# Designing a minibinder against ribosomal RNA small subunit methyltransferase G

The surface covered by this binder consisted mostly of loops and short stretches of strand, with a small hydrophobic patch set among charged side chains. It belonged to ribosomal RNA small subunit methyltransferase G from Actinomycetota.

Target sequence: MAVSHSAALSCCRPPDTVSRETALLPSAAFHVKRDPLQQFLDVITDASQRLVADKSPAALAGHVTDARNSLPLLVGETGPLIDVGTGAGFPGVPLLLDRPELSGVLLDSRARRCEHLQEVVDRCDLHDRVEVVNLRVEEYAHGAGREAFGIAVARALAPPPVAIEFCLPLLRRGGVFVIHAGAVDADQLEQAAQALAGTVEQIVPVAGFSQRSQVVIRKQGPTPAQYPRRANAIAREPLVRPAD

Starting sequence of the 94-residue minibinder: SEFSLEEERAGLRFTFLIRARALLRRAAEAGSEEERRELRDRLERLAEAFAILAEPIARGEMSGEQAQRELNAFARALADGITVEEFRRRLEAQ

Computed backbone of the complex, before any changes:
Amino acid sequence: MAVSHSAALSCCRPPDTVSRETALLPSAAFHVKRDPLQQFLDVITDASQRLVADKSPAALAGHVTDARNSLPLLVGETGPLIDVGTGAGFPGVPLLLDRPELSGVLLDSRARRCEHLQEVVDRCDLHDRVEVVNLRVEEYAHGAGREAFGIAVARALAPPPVAIEFCLPLLRRGGVFVIHAGAVDADQLEQAAQALAGTVEQIVPVAGFSQRSQVVIRKQGPTPAQYPRRANAIAREPLVRPAD
Amino acid sequence: SEFSLEEERAGLRFTFLIRARALLRRAAEAGSEEERRELRDRLERLAEAFAILAEPIARGEMSGEQAQRELNAFARALADGITVEEFRRRLEAQ
Repeated sequence: MAVSHSAALSCCRPPDTVSRETALLPSAAFHVKRDPLQQFLDVITDASQRLVADKSPAALAGHVTDARNSLPLLVGETGPLIDVGTGAGFPGVPLLLDRPELSGVLLDSRARRCEHLQEVVDRCDLHDRVEVVNLRVEEYAHGAGREAFGIAVARALAPPPVAIEFCLPLLRRGGVFVIHAGAVDADQLEQAAQALAGTVEQIVPVAGFSQRSQVVIRKQGPTPAQYPRRANAIAREPLVRPAD
Repeated sequence: SEFSLEEERAGLRFTFLIRARALLRRAAEAGSEEERRELRDRLERLAEAFAILAEPIARGEMSGEQAQRELNAFARALADGITVEEFRRRLEAQ
């Protein structure tokens, strides 16, 4: 009963079920007028902050496509989902819109970004299942967010070993971290992952881009208590020395 | 399972808290006592579903991941009036 209503809302295309009576009700606005993805993009376009370098429809569509490249990697994964350093809302907002059964957190340390994200949450009907959190990731991972999530995502957060240190402490055992990265060094990633009780499960090149990859890291055990370290300590003494 | 009871419950607990805080925020912003009462009723039903799901986890009969999926499905149906009795019946049918 209630589950079928939820599925119908996410998958329902009622041109077959539209009657004279439904055509006279606000149901037309209910089914047609509110494309949440377009609402998200409109909030970005209309914002006075520079949330992305290029607000053109083609550039924004590119960001959506990049976010959606993670969807096959998340099949069968349960949340809650966290987007760490989400900024304008990429990749987390498109993913949460495409996975309406998930709850999630959009994390950013910058108050003005969180104001924007709250408008996104409100405009996109995410307010019942998505929370905006204005904290630094290391604070959140030593507090309410520690080992709480089944899915962590990040784009342009930090060099991959640093992103691993920030994000794996947020994962429960069996959770996954998907990072959007440039060129990657698989051995370096595995060293960082193992220090954080995880392992590299998959590295997937982005079609058409030899210098872009998505990396899937599986959390395998409890996070050592010292992690994540403070951001400046991570930056000065990364878990893995840069490769040549 | 290979996970401790705390690990099995972590995702469920955090999912519950995200959704519960959302209901509390909406109730605080509600424009009428009737709306506030409806939102508090949804919160009560959500809390009862969370408590129901803790039982099979404690008995090792349900994984935390499965419980999280069930809580999310119940939460999506709250506005449609799903009852705790219907939820319990669906769980027993599995």

In the starting design, binder helix 1 ran from the target's hydrophobic patch (Pro80, Ala148 and Phe149) toward target Asp128 and Glu131. Helix 3 met the target loops around Thr78 and Glu101, and the binder's N-terminal loop lay against target Arg173. None of these binders was made or assayed; all structures and outcomes were computed.

## 1. Glu29Arg

Binder Glu29, in helix 1, had no stable contact with the target. Placing Glu29Arg in the starting design shifted predicted binding favorably, and this variant became the running best.

Arg29 found no steady partner either, and binder Arg26 stopped resting against target Asp128, so the contacts did not explain the gain. The charge reversal may have helped through longer-range electrostatics.

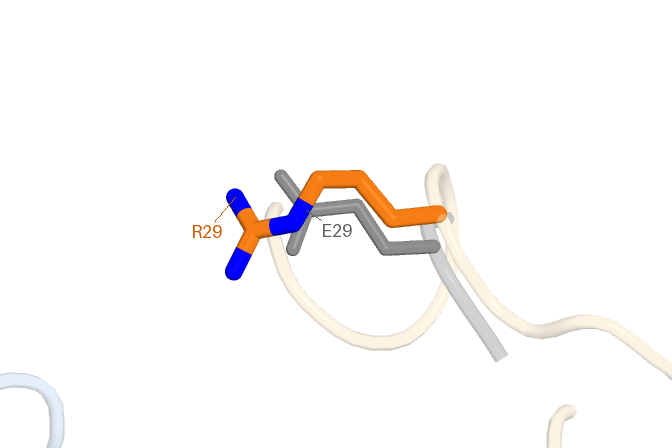
Glu29Arg, with the old side chain in gray and the new in orange; target residues, blue in close-ups, were too distant to be drawn here. Here and below, any dashes link polar atoms that lie close in one sampled model; some don't hold up in repeat predictions, and the text doesn't count them.

## 2. Phe3Leu and Phe14Leu

Binder Phe3, in the N-terminal loop, leaned on target Arg173, while Phe14 in helix 1 covered target Pro80, Ala148 and Phe149. Predicted binding after Phe3Leu and Phe14Leu was far better than that of the running best, and both were carried forward.

Each leucine kept its predecessor's partners, and binder Gln68 settled against target Pro80. A smaller hydrophobic side chain may have fitted one site more comfortably, but this pair alone could not show which.

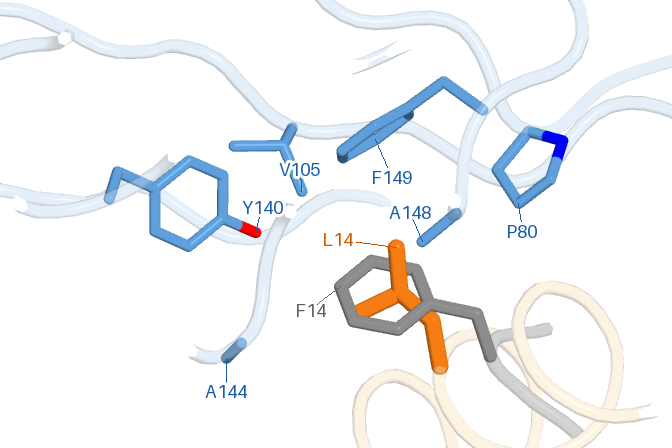
Phe14Leu beside target Pro80, Tyr140, Ala148 and Phe149.

## 3. Ala10Glu and Arg21Tyr

In binder helix 1, Ala10 sat against target Ala148, and Arg21 formed a salt bridge with target Glu131. Together, Ala10Glu and Arg21Tyr were predicted to be strongly detrimental relative to the running best, which stayed unchanged.

The variant could not be placed reliably on the target. Tyrosine could not have kept the salt bridge, and glutamate may have crowded a small nonpolar contact; either could have caused the loss.

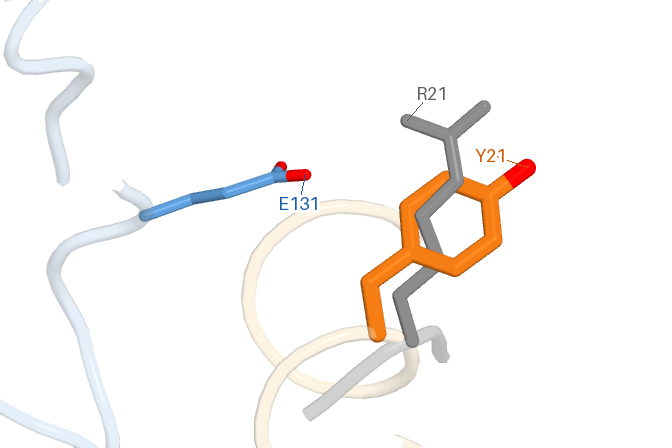
Arg21Tyr with target Glu131.

## 4. Leu3Phe

Binder Leu3 touched target Arg173. Leu3Phe, a return to the starting residue, rendered the binder far more potent in predicted binding and gave the new running best.

The ring now nestled among target Glu147, Arg172, Arg173, Lys219, Gly221 and Pro222, its broad face probably suiting the proline and the aliphatic stems of the charged residues. Binder Glu8 gained a salt bridge to target Arg173, binder Glu7 met target Glu147, and binder Arg25 hydrogen-bonded to the backbone of target His127. Binder Glu65 lost its salt bridge to target Arg172. Since this design differed from variant 1 only by Phe14Leu, the earlier gain could now be traced to Leu14.

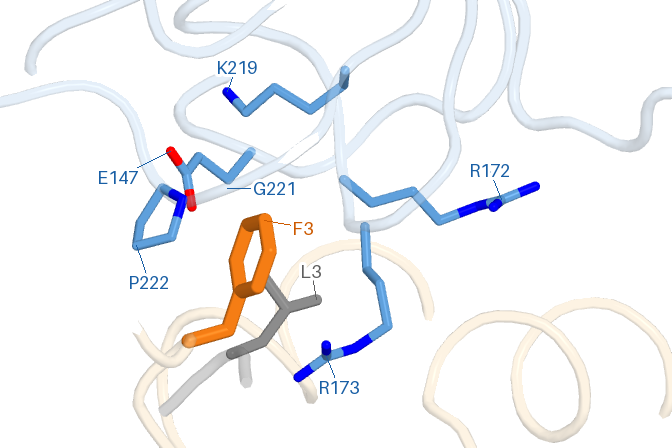
Leu3Phe among target Glu147, Arg172, Arg173, Lys219 and Pro222, with the old binder laid onto the new pose.

## 5. Leu14Gln and Glu65Arg

Binder Leu14 covered the hydrophobic patch, while Glu65 in helix 3 hydrogen-bonded to target Thr78 and lay against target Arg172. With Leu14Gln and Glu65Arg, engagement was expected to be severely impaired, and neither was kept.

Gln14 stayed on the patch and hydrogen-bonded to target Tyr140. Arg65 bonded to the target's Gly76 backbone and paired with its Glu77, but approached the like charges of target Arg172 and Arg218. Binder Phe3 also lost part of its seat. Burial of a polar amide, charge repulsion or both may have outweighed the new bonds.

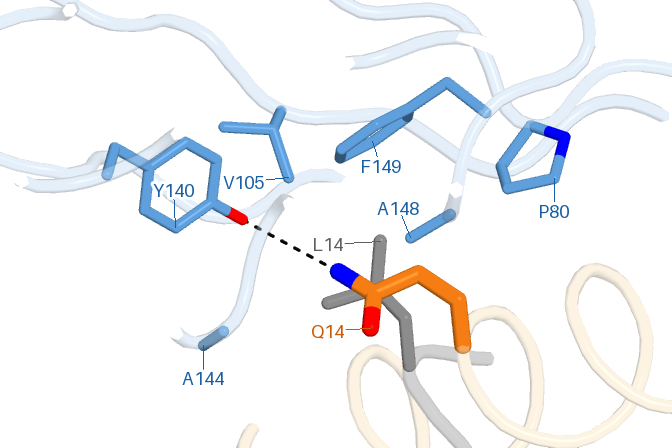
Leu14Gln beside target Pro80, Tyr140, Ala148 and Phe149.

## 6. Phe3Tyr and Arg19Asn

Binder Phe3 occupied the site around target Arg173 and Pro222. Arg19, in helix 1, lay along target Asp128 and Arg129 and hydrogen-bonded to the Asp128 backbone. Introducing Phe3Tyr and Arg19Asn into the running best shifted predicted binding very unfavorably, and both were dropped.

No dependable bound arrangement emerged. The added hydroxyl may have fitted poorly, or asparagine may have been too short to replace the arginine.

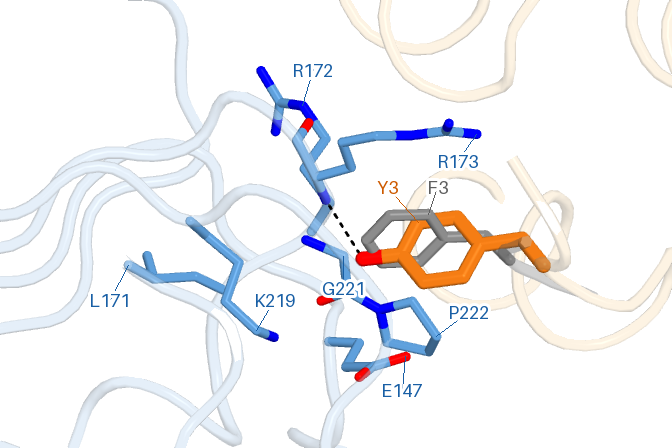
Phe3Tyr among target Glu147, Arg172, Arg173, Lys219 and Pro222.

## 7. Glu8Gln and Ile18Met

On binder helix 1, Glu8 paired with target Arg173, and Ile18 rested against target Arg129 and Glu131. After Glu8Gln and Ile18Met, computed binding was far worse than that of the running best, which was retained.

The binder's position was too uncertain to assign contacts. Losing the charge at position 8 and trading a branched side chain for a flexible one at position 18 were both plausible costs.

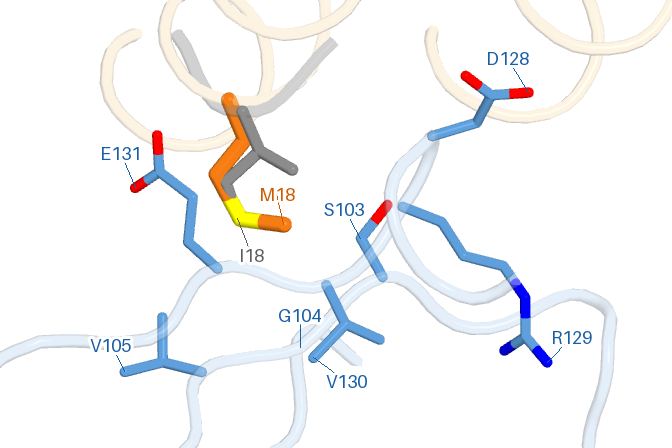
Ile18Met near target Ser103, Val105, Arg129 and Glu131, with the variant laid onto the earlier design's pose.

## 8. Glu2Arg

Binder Glu2, in the N-terminal loop, also formed a salt bridge with target Arg173. Glu2Arg was predicted to be detrimental relative to the running best and was not adopted.

Arg2 only grazed target Pro222. The likely cost was the lost charge pairing with Arg173.

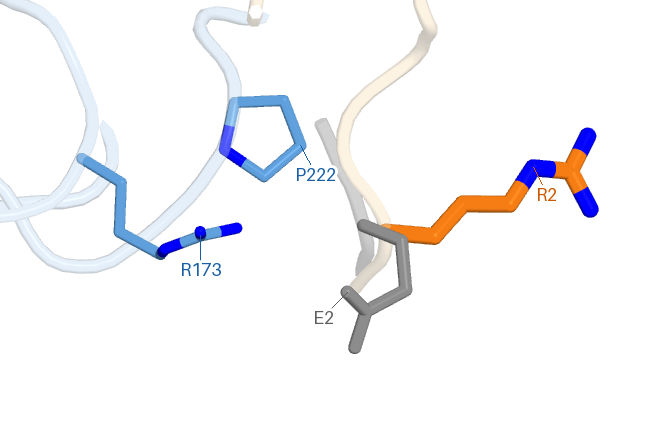
Glu2Arg with target Arg173 and Pro222.

## 9. Ser1Asp and Glu8Ala

Binder Ser1, at the chain's tip, brushed target Pro222, while Glu8 held its salt bridge to target Arg173. Ser1Asp and Glu8Ala rendered the binder far less potent in the prediction, so the running best stood.

Asp1 scarcely reached Arg173, and Ala8 had no lasting contact. Binder Glu7 gained contacts with target Arg172 and Arg173, but binder Gln68 lost its hydrogen bond to the backbone of target Gly79. An acid at the terminus apparently could not substitute for one on the helix, although the two mutations were not separated.

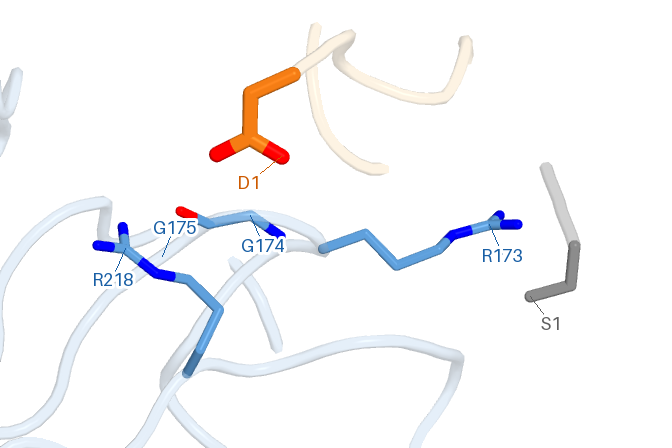
Ser1Asp near target Arg173, Gly174, Gly175 and Arg218, with the old binder laid onto the new pose.

## 10. Gly11Arg

Binder Gly11, in helix 1, made only glancing contact with target Pro80, Glu147 and Ala148. Once the binder took on Gly11Arg, its modelled engagement was greatly impaired, and the mutation was discarded.

Arg11 pressed against target Arg172, bringing positive charges together. The binder shifted, and despite some new contacts elsewhere, its Phe3 lost target Glu147, Arg172 and Lys219. Glycine had probably allowed a close approach that a bulky cation prevented.

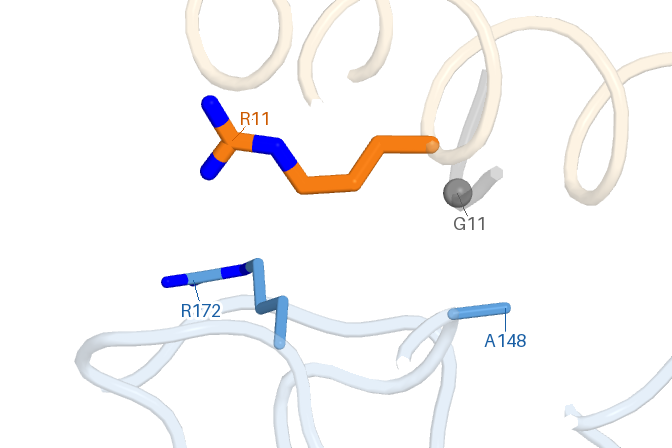
Gly11Arg with target Ala148 and Arg172.

## 11. Ile18Tyr

Binder Ile18 lay against target Arg129 and Glu131. Placed in the running best, Ile18Tyr shifted predicted binding sharply for the worse and was not kept.

No trustworthy model of the complex resulted. With the methionine variant, this suggested a preference for a compact, branched side chain, though only tyrosine was tried alone.

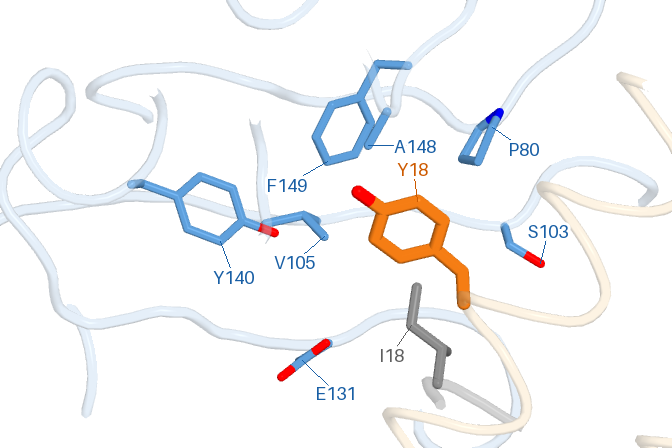
Ile18Tyr with target Pro80, Ser103, Val105, Glu131 and Phe149.

## 12. Glu8Thr

Glu8Thr replaced the binder's helix 1 partner of target Arg173. Predicted binding was far worse than that of the running best, so Glu8 stayed.

Thr8 made no persistent contact. Binder Phe3 lost target Arg172 and Lys219, and binder Leu14 lost target Pro80. Every variant that neutralized position 8 had fared badly, and this single mutation suggested that the salt bridge helped seat the nearby hydrophobic residues.

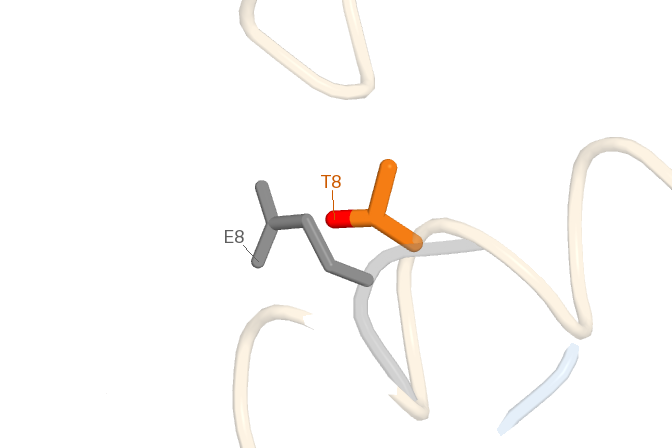
Glu8Thr, with the old binder laid onto the new pose and no target residue near enough to be drawn.

## 13. Arg29Lys

Binder Arg29 had no steady partner on the target. Arg29Lys was predicted to be roughly neutral for binding, and the running best kept arginine.

Lys29 likewise made no stable contact. The similar showing of both cations, with arginine ahead of glutamate, was consistent with an effect of charge rather than shape.

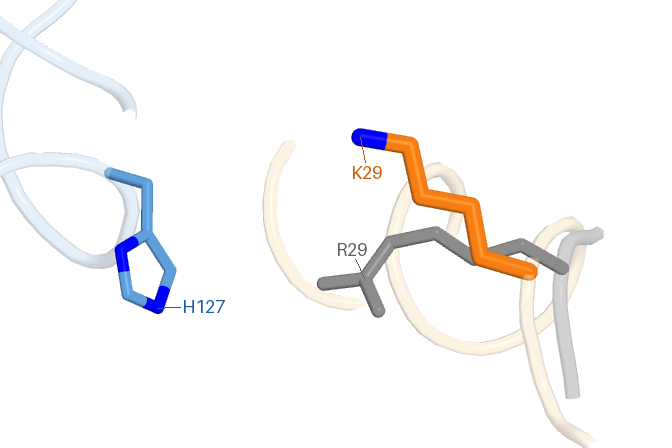
Arg29Lys with target His127.

## 14. Leu14Val

Binder Leu14 covered target Pro80, Ala148 and Phe149. Leu14Val left the binder about equally potent in the prediction and was not carried forward.

Val14 kept Ala148 and Phe149 but lost Pro80, while binder Ile18 gained contacts with target Ser103, Gly104 and Val105, perhaps in compensation. The patch seemed to accept either aliphatic side chain.

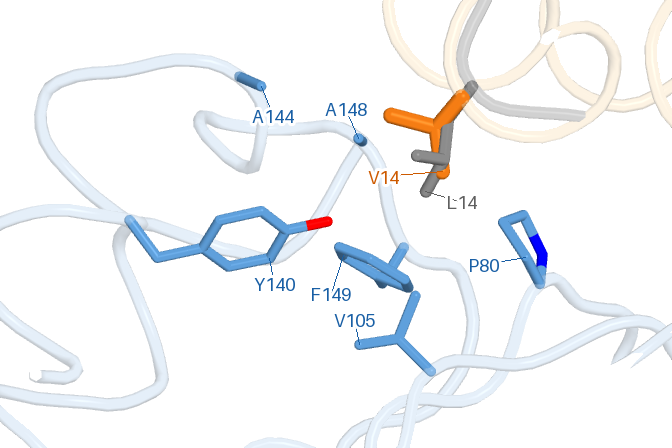
Leu14Val beside target Pro80, Val105, Ala148 and Phe149.

## 15. Glu65Gln and Asn72Phe

On binder helix 3, Glu65 contacted target Thr78 and Arg172, and Asn72 hydrogen-bonded to target Ser103 and the backbone of target Glu101. With Glu65Gln and Asn72Phe, engagement was expected to be heavily impaired, and both were rejected.

Gln65 kept the Thr78 hydrogen bond and the Arg172 contact. Phe72 merely leaned on Glu101, and binder Arg19 lost its hold on target Asp128 and Arg129. The missing hydrogen bonds were a likely cost, but removing the negative charge beside Arg172 may also have mattered.

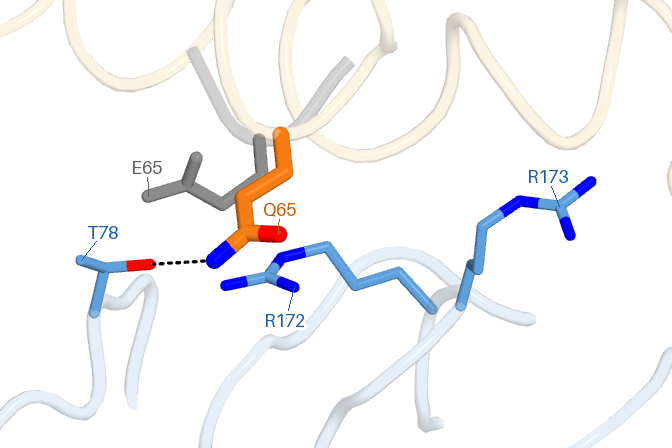
Glu65Gln with target Thr78, Arg172 and Arg173.

## What this target wanted from a binder

The overall best was variant 4, which carried Phe14Leu and Glu29Arg. Its interface was modelled with confidence, and its predicted binding was far better than the starting design's.

Final sequence: SEFSLEEERAGLRLTFLIRARALLRRAARAGSEEERRELRDRLERLAEAFAILAEPIARGEMSGEQAQRELNAFARALADGITVEEFRRRLEAQ

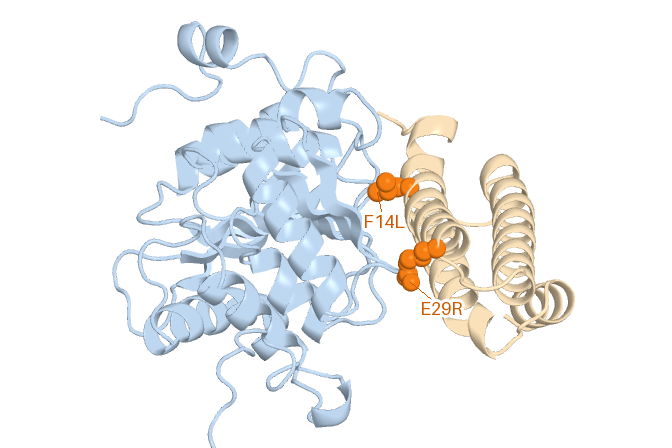
The final complex, with the target in pale blue, the binder in pale orange and the side chains changed by Phe14Leu and Glu29Arg as orange spheres.

The predictions favored phenylalanine at binder position 3, between the target loops bearing Arg173 and Pro222, and leucine or valine at position 14, over target Ala148 and Phe149. They also favored glutamates at binder positions 2 and 8 to pair with target Arg173, glycine at 11, isoleucine at 18 and a cation at 29. Binder Ala10 supplied a small nonpolar contact, and Arg19, Arg21, Glu65 and Asn72 supplied polar ones, but these were changed only in double mutations, so their individual importance remained uncertain.

The predictions disfavored positive charge near target Arg172 and Arg173, bulky side chains at binder positions 11 and 18, and loss of the acid at position 8. More tentatively, they argued against placing a polar residue on the hydrophobic patch or giving up hydrogen bonds to the target's loop backbones.